The target is an isochorismatase-like domain-containing protein from Pseudomonadota.

Target sequence: MSTFALVPKQTALLVMHYQTDIMALFPSVAPALLSNTRALCDAARAKGVSVYFAKFHFSPGYPEVSPLNKNGQGVKQLGLFVEDRISPELGRQPDESIIIAHRASVFYGTDLQVRLSAKGIDTLIMVGVASTGVMLSSIAHASDADYRLFTVKDCCYDPDPIVHEHLFATAFESRTTVLSLADALSLLE

Starting minibinder sequence: MREIVEEHIEFLRRMLARAGSEEAEIFAAVIEDAYRLYRENPKITPRLMLRVLLKQYRIIARHPEAGDPEESLRKAEEIEEVLR

Predicted structure:
Amino acid sequence: MSTFALVPKQTALLVMHYQTDIMALFPSVAPALLSNTRALCDAARAKGVSVYFAKFHFSPGYPEVSPLNKNGQGVKQLGLFVEDRISPELGRQPDESIIIAHRASVFYGTDLQVRLSAKGIDTLIMVGVASTGVMLSSIAHASDADYRLFTVKDCCYDPDPIVHEHLFATAFESRTTVLSLADALSLLE
Amino acid sequence: MREIVEEHIEFLRRMLARAGSEEAEIFAAVIEDAYRLYRENPKITPRLMLRVLLKQYRIIARHPEAGDPEESLRKAEEIEEVLR
């Protein structure tokens, strides 16, 4: 584990769904979450690791929502993710692409995998909110697509703290190297 | 909507205290922290707080040791109707 050395040009940091509509739902945790994630972004930038942001988004009237999709119907009912933006606390640089997603996975229906392939990316550091949402769906895809996977637990959150802990201890541990923020910062030194 | 927020906070407090489990204690702490911030921060509107409580009821419903699932889902429906 600790003997692995990153190849920065083959590594990407995926920063998923740190957006104002989502952060507003967890106001007691959002400041610490954004602070931890900003530190991770800054370390990745300093190391030359490519940083990608993912934004969960829907058009007015929700033409992207299927009547068959239970989660999408809930989003539509609550009026979320139409007038939304990535949280500015993360300090996104102009050259750091925003991947627009209409489903939980950062890969489904997006050009992310093409972009990663074009850069020869084989290693992903993944962080996102929620653990049962974007993290779960995106890790499943990335694992099946043969990426080397790291997750940074201190940057992730789920409003169900019990399931959050179980996912990181089980499903995510079986498919990714789960890091604390401190360990992730050491990896990016 | 303020009165509805207060009614749901009081209901959650009673439901989670009755359960008395470790899971109920975790959710009680989450609820109290959110409520304290709601009271302290005027930008957290009653409508936003109801959306937070709606999500919490649905989550608690998946943890029977923290609260009764049917009762929690019924309370979530009450909030959905208010937000409609």
């Amino acid at each position: 584990m600790s003997t692995f050395a990153l190849v920065p040009k083959q590594t990407a940091l995926l920063v998923m769904h740190y957006q104002t509509d989502i952060m507003a739902l967890f106001p007691s945790v959002a400041p610490a979450l954004l602070s931890n994630t900003r530190a991770l972004c800054d370390a990745a930038r300093a190391k030359g690791v490519s940083v990608y942001f993912a934004k969960f988004h829907f058009s007015p009237g929700y033409p992207e929502v299927s009547p068959l999709n239970k989660n999408g119907q809930g989003v539509k009912q609550l009026g979320l993710f139409v007038e939304d933006r990535i949280s500015p606390e993360l300090g996104r640089q102009p050259d750091e692409s925003i991947i627009i997603a209409h489903r939980a996975s950062v890969f489904y229906g997006t050009d992310l995998q093409v972009r990663l392939s074009a850069k020869g990316i084989d290693t992903l550091i993944m962080v996102g909110v929620a653990s049962t949402g974007v993290m779960l769906s995106s890790i499943a895809h990335a694992s099946d697509a043969d990426y080397r996977l790291f997750t940074v637990k201190d940057c992730c959150y789920d409003p169900d703290p019990i399931v959050h802990e179980h996912l990181f201890a089980t499903a995510f541990e079986s498919r990714t190297t789960v890091l604390s923020l401190a360990d992730a910062l050491s990896l990016l030194e | 909507m303020r009165e509805i927020v207060e009614e749901h906070i009081e209901f959650l407090r009673r439901m989670l205290a009755r359960a008395g489990s470790e899971e109920a204690e975790i959710f009680a702490a989450v609820i109290e922290d959110a409520y304290r911030l709601y009271r302290e921060n005027p930008k957290i509107t009653p409508r936003l707080m109801l959306r937070v409580l709606l999500k919490q009821y649905r989550i608690i419903a998946r943890h029977p040791e923290a609260g009764d699932p049917e009762e929690s889902l019924r309370k979530a429906e009450e909030i959905e109707e208010v937000l409609r």

Nothing here comes from a binding experiment; every structure and outcome is predicted.

## Variant 1: p.Val52Ile

Owing to p.Val52Ile, the complex is predicted to strengthen relative to the starting design, our first template. In binder helix 3, Val52 only grazes target Leu25, whereas Ile52 rests against both Leu25 and Pro27. The extra carbon probably helps it reach this nonpolar patch. Elsewhere, binder Ile26 gains contact with target Ile162, binder Leu48 meets target Ala24, and binder Gln56 hydrogen-bonds to the backbone of target Pro159. This variant becomes the template.

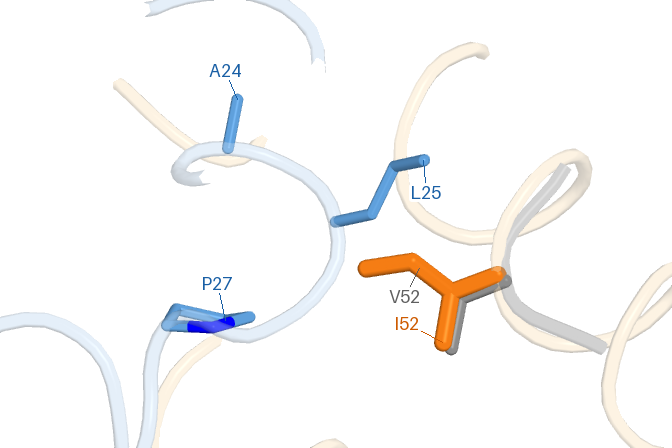
The p.Val52Ile site, with the old side chain in gray, the new one in orange, and target Ala24, Leu25 and Pro27 in blue. The close-ups each come from a single predicted structure, whose polar contacts are dashed; the text goes by what most predictions agree on, which may be fewer bonds.

## Variant 2: p.Gln56Met

The predicted binding outcome for p.Gln56Met, compared with the template, is a wash. Methionine gives up the hydrogen bond from binder helix 3 to the backbone of target Pro159 and finds no lasting partner. Binder Ile26 also loses target Ile162, while binder Phe27 picks up target Pro161. The hydrogen bond seems dispensable, though the template keeps Gln56.

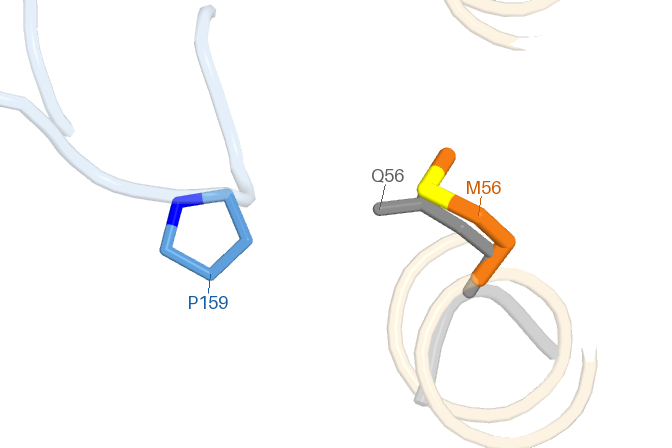
The p.Gln56Met site beside target Pro159.

## Variant 3: p.Ile59Tyr

Here's the takeaway for p.Ile59Tyr: predicted binding deteriorates sharply. Ile59, in binder helix 3, lies against Pro159 and Asp160 in a target loop. With tyrosine, the binder cannot be placed reliably, so there are no new contacts to read. The ring may be too bulky for this spot, and Ile59 stays.

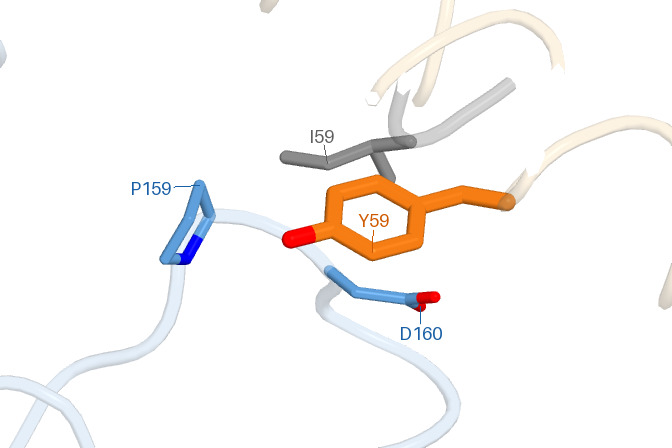
The p.Ile59Tyr site with target Pro159 and Asp160.

## Variant 4: p.Ile26Tyr

The mutation p.Ile26Tyr is predicted to be highly unfavorable for binding. From binder helix 2, Ile26 makes nonpolar contact with target Pro161 and Ile162, but the tyrosine variant has no trustworthy bound arrangement. A long, rigid side chain with a polar tip plausibly fits this surface less well than a compact, branched one. The template is unchanged.

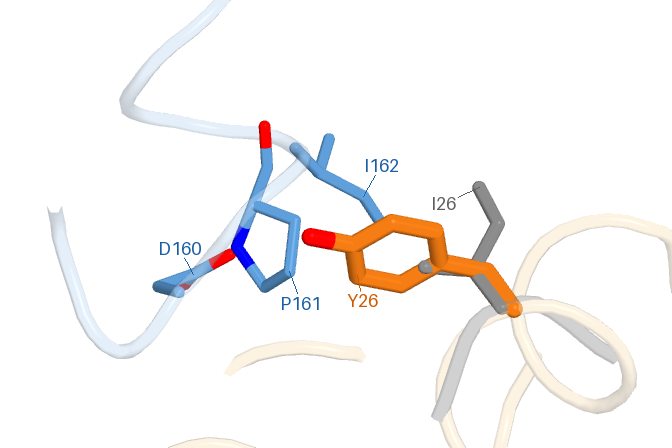
The p.Ile26Tyr variant laid onto the template's pose, with target Asp160, Pro161 and Ile162.

## Variant 5: p.His63Asn

The model says p.His63Asn greatly weakens the interface. His63, in a binder loop, hydrogen-bonds to target Asp160 and leans against both Asp160 and Ile162. With asparagine, the binder's position becomes uncertain. Asparagine can also form hydrogen bonds, so what it lacks may be the reach and broad face of a ring. The mutation is dropped.

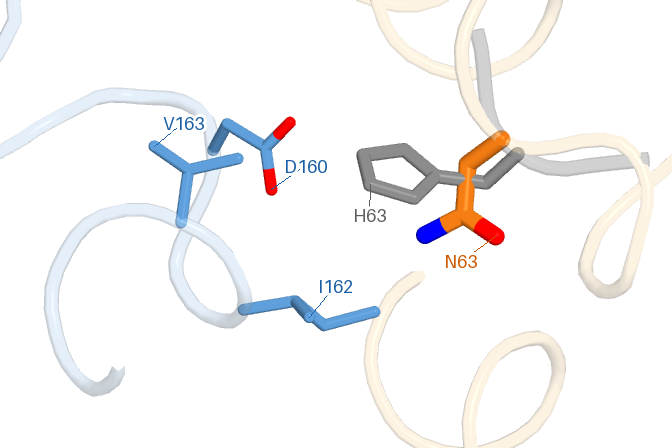
The p.His63Asn variant laid onto the template's pose, with target Asp160, Ile162 and Val163.

## Variant 6: p.Asp33Ser

Owing to p.Asp33Ser, the modelled complex weakens severely. Asp33, in binder helix 2, hydrogen-bonds to target Ser28 in the starting design but only brushes it in the template. Even so, the serine variant yields no dependable placement. So faint a contact does not explain so large a loss. The template retains Asp33.

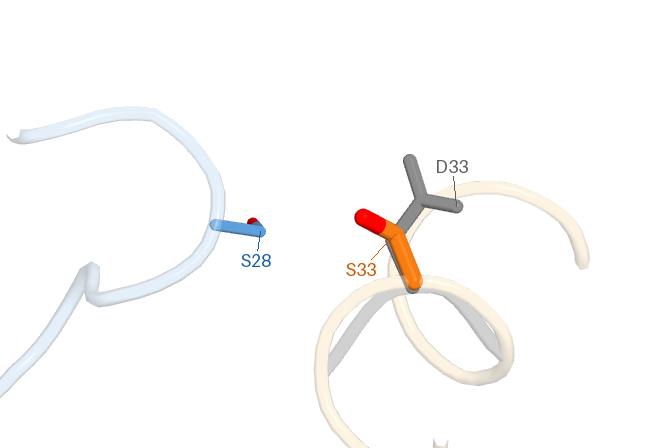
The p.Asp33Ser site next to target Ser28.

## Variant 7: p.Lys55Ile

Against the template, the computed binding outcome for p.Lys55Ile is a large gain. Lys55, in binder helix 3, contacts target Pro159; isoleucine keeps that contact and adds target Leu25. A branched hydrocarbon probably suits the space between these nonpolar residues better than a flexible, charged chain. Binder Glu80 also gains a hydrogen bond to target Gln77, while binder Gln56 loses its bond to the target backbone. This variant is the new template.

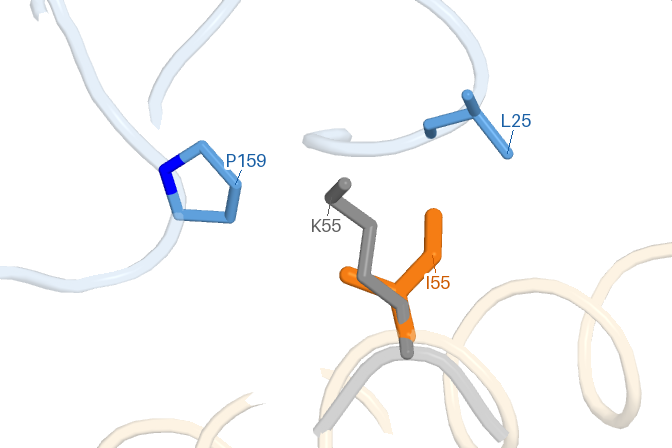
The p.Lys55Ile site with target Leu25 and Pro159.

## Variant 8: p.Glu23Asp

The takeaway for p.Glu23Asp is that predicted binding holds steady. Both acidic side chains touch target Ile162 from binder helix 2. Shortening the chain by a carbon preserves the charge and the contact, which suggests that exact length matters little here. The template keeps Glu23.

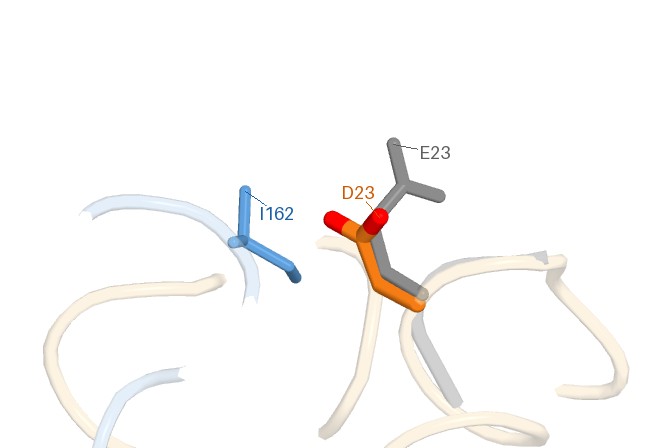
The p.Glu23Asp site beside target Ile162.

## Variant 9: p.Arg51Glu and p.Ile55Thr

Together, p.Arg51Glu and p.Ile55Thr are expected to be unfavorable for binding. Both lie in binder helix 3. Arg51 skims target Leu25, Leu78 and Leu80, while Glu51 skims only Leu25. Binder Thr55 holds on to target Pro159 but loses Leu25, and the hydrogen bond from binder Glu80 to target Gln77 disappears.

The smaller, more polar threonine may undo useful packing, but its effect cannot be separated from the charge reversal at position 51. Neither mutation is kept.

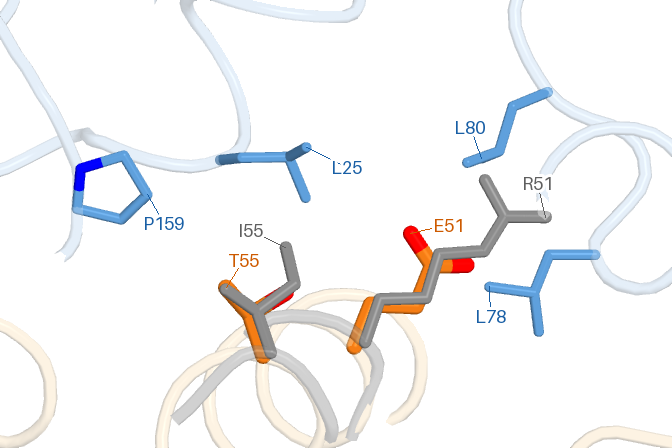
The p.Ile55Thr and p.Arg51Glu sites with target Leu25, Leu78, Leu80 and Pro159.

## Variant 10: p.Ile44Trp and p.Leu48Met

According to the model, p.Ile44Trp with p.Leu48Met weakens the interface. In a binder loop, Trp44 sits on target Pro27 as isoleucine does. In binder helix 3, Met48 loses leucine's steady contact with target Ala24.

That loss may matter, although either mutation could be responsible. New contacts elsewhere do not rescue the pair: binder Gln56 hydrogen-bonds to the target Pro159 backbone, and target Gln77 gains a hydrogen bond from binder Arg58 and packing from binder Glu80. The template stands.

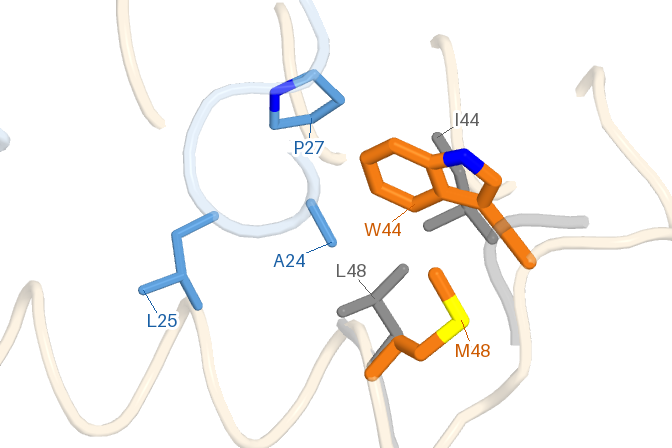
The p.Ile44Trp and p.Leu48Met sites with target Ala24, Leu25 and Pro27.

## Variant 11: p.Ile59Tyr

Owing to p.Ile59Tyr, now made in the template carrying Ile55, the predicted complex weakens greatly. This time the contacts can be read: binder Tyr59 meets target Pro159 and Asp160, just as isoleucine does, and binder Phe27 adds target Pro161. These contacts do not account for the loss, but the same result in two backgrounds suggests that the ring fits poorly. Ile59 remains.

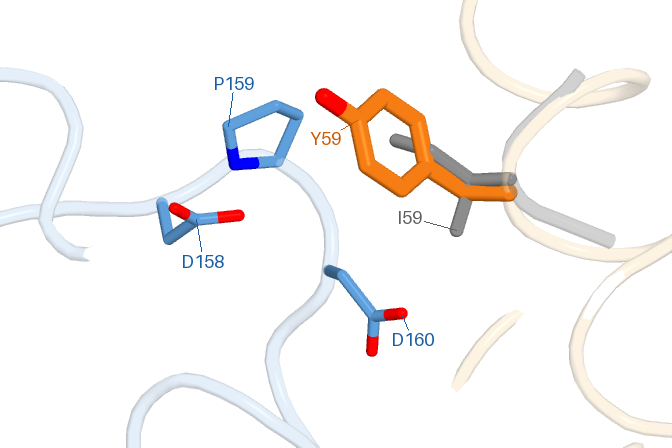
The p.Ile59Tyr site with target Asp158, Pro159 and Asp160.

## Variant 12: p.Ile26Met

For p.Ile26Met, the predicted binding outcome relative to the template is a loss. In binder helix 2, Met26 keeps target Pro161 but lets go of Ile162, while neighboring binder Phe27 gains Pro161. Variant 2 loses the same Ile162 contact without penalty, so isoleucine's compact, less flexible shape may matter more than that contact alone. The template keeps Ile26.

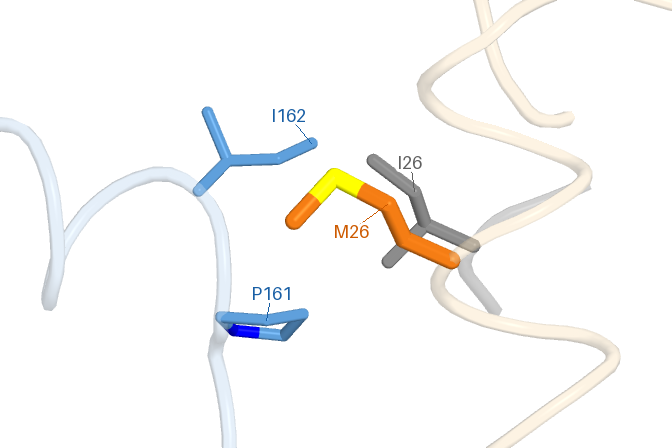
The p.Ile26Met site with target Pro161 and Ile162.

## Variant 13: p.Arg51Lys and p.His63Tyr

Here's the takeaway for p.Arg51Lys with p.His63Tyr: predicted binding improves. Where Arg51 in binder helix 3 makes only glancing contacts, Lys51 lies against target Leu78 and hydrogen-bonds to its backbone. In the binder loop, Tyr63 preserves histidine's hydrogen bond to target Asp160 and its packing against Asp160 and Ile162, consistent with a polar ring suiting this site.

Binder Ile55 also reaches target Leu78, and binder Gln56 and Arg58 hydrogen-bond to the target's Pro159 backbone and Gln77, respectively. Neither mutation is tested alone, so the credit belongs to the pair, and both enter the template.

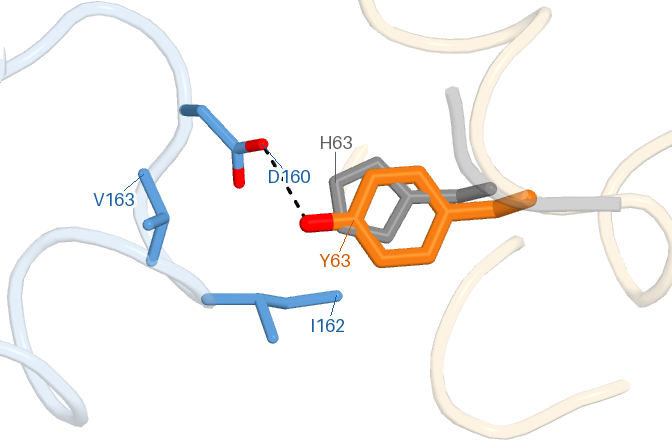
The p.His63Tyr site with target Asp160, Ile162 and Val163.

## Variant 14: p.Glu23Asp and p.Ile55Met

The combination of p.Glu23Asp and p.Ile55Met is computed to be unfavorable for binding. Binder Asp23 still touches target Ile162. Binder Met55 keeps target Pro159 but trades Leu25 and Leu78 for target Phe26, and binder Lys51 stops packing against Leu78. Since p.Glu23Asp alone is neutral in an earlier template, methionine is the likelier cause, perhaps through the lost leucine contacts. Neither is carried forward.

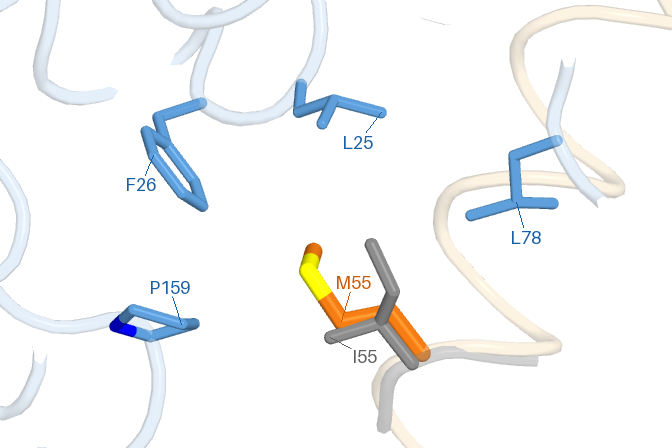
The p.Ile55Met site with target Leu25, Phe26, Leu78 and Pro159.

## Variant 15: p.Gln56Phe and p.Ile59Leu

The model says p.Gln56Phe with p.Ile59Leu weakens the interface. In binder helix 3, Phe56 cannot make glutamine's hydrogen bond and hardly reaches target Pro159, while Leu59 retains target Pro159 and Asp160. Binder Phe27 loses target Ile162. Because variant 2 sheds the hydrogen bond harmlessly, phenylalanine's bulk or leucine's different branching seems a better explanation, though the pair cannot tell us which. The template is unchanged.

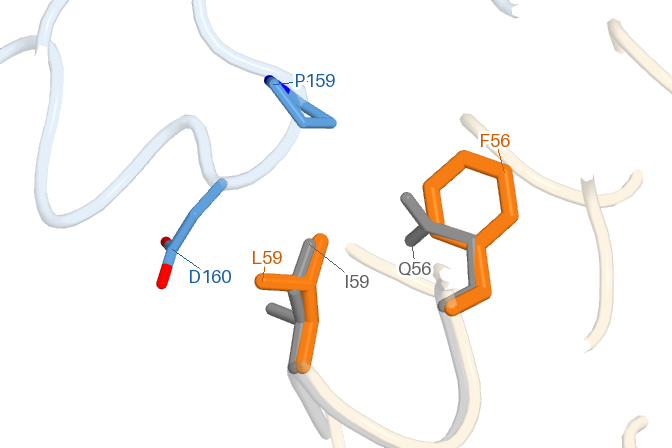
The p.Ile59Leu and p.Gln56Phe sites with target Pro159 and Asp160.

## Variant 16: p.Phe27Leu and p.Ile59Val

With p.Phe27Leu and p.Ile59Val, the complex is predicted to stay about as strong as before. Leu27, in binder helix 2, keeps target Ile162 and adds Pro161; Val59, in binder helix 3, still covers target Pro159 and Asp160. Target Leu78 gains packing from binder Leu54 and loses it from binder Lys51. These smaller nonpolar side chains appear tolerated, at least together, but are not adopted.

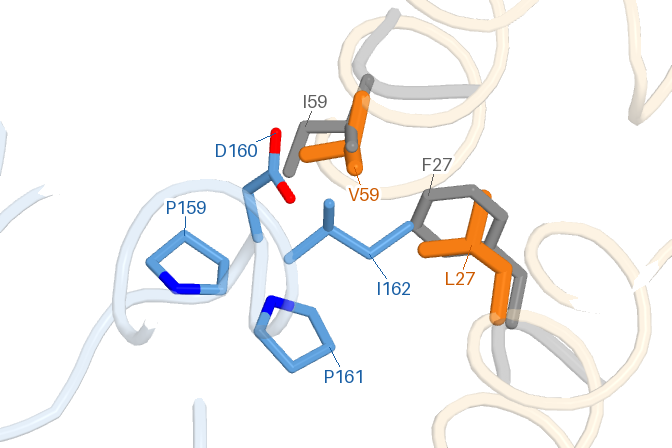
The p.Ile59Val and p.Phe27Leu sites with target Pro159, Asp160, Pro161 and Ile162.

## Variant 17: p.Leu37Ala

The expected binding outcome for p.Leu37Ala, set against the template, is a wash. Alanine in binder helix 2 still contacts target Pro27 and Ser28, suggesting that the outer part of leucine adds little. Binder Glu80 no longer rests against target Gln77, at no evident cost. Leu37 stays.

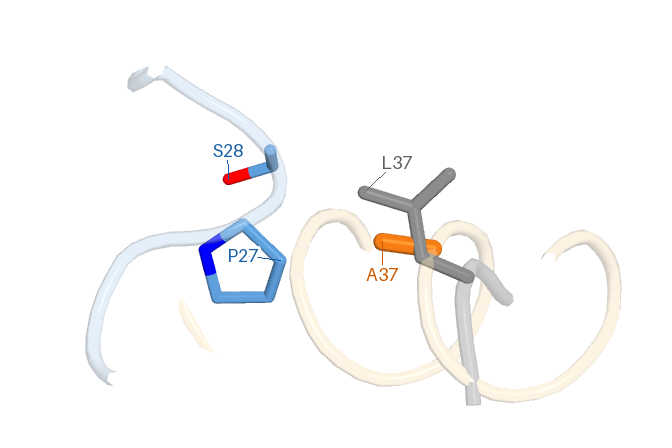
The p.Leu37Ala site with target Pro27 and Ser28.

## The final design and what the target favors

The best design overall is variant 13, which carries p.Arg51Lys, p.Val52Ile, p.Lys55Ile and p.His63Tyr. It is predicted to bind far better than the start, and its interface is modelled with confidence.

Final sequence: MREIVEEHIEFLRRMLARAGSEEAEIFAAVIEDAYRLYRENPKITPRLMLKILLIQYRIIARYPEAGDPEESLRKAEEIEEVLR

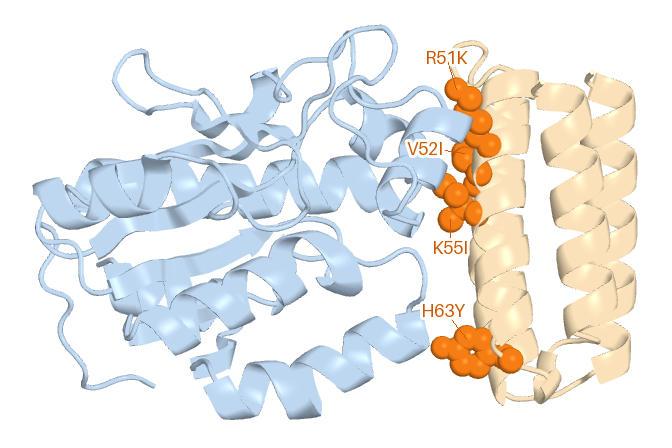
The whole final complex, with the target in pale blue, the binder in pale orange, and side chains that differ from the start as orange spheres.

The predictions favor branched, nonpolar side chains at the heart of the interface. Binder Ile52 covers target Leu25 and Pro27, and binder Ile55, the largest single gain, spans target Leu25, Leu78 and Pro159. Binder Ile59 and Ile26 extend the packing along target Pro159 to Ile162.

Around this core, the favored design meets target Asp160 with a salt bridge from binder Arg62 and a hydrogen-bonding ring at binder position 63, best as tyrosine paired with Lys51, which bonds to the target Leu78 backbone. Binder Arg58 and Glu80 hydrogen-bond to target Gln77, though neither they nor Arg62 are tested by mutation. Smaller residues are tolerated at binder positions 23 and 37, and at 27 and 59 together.

On the binder, the predictions argue most strongly against tyrosine at 26 or 59, asparagine at 63 and serine in place of Asp33. They also disfavor methionine at 26, the pairs that replace Ile55 with threonine or methionine, Trp44 with Met48, and Phe56 with Leu59. Across the nonpolar surface, close fit appears to count for more than added bulk.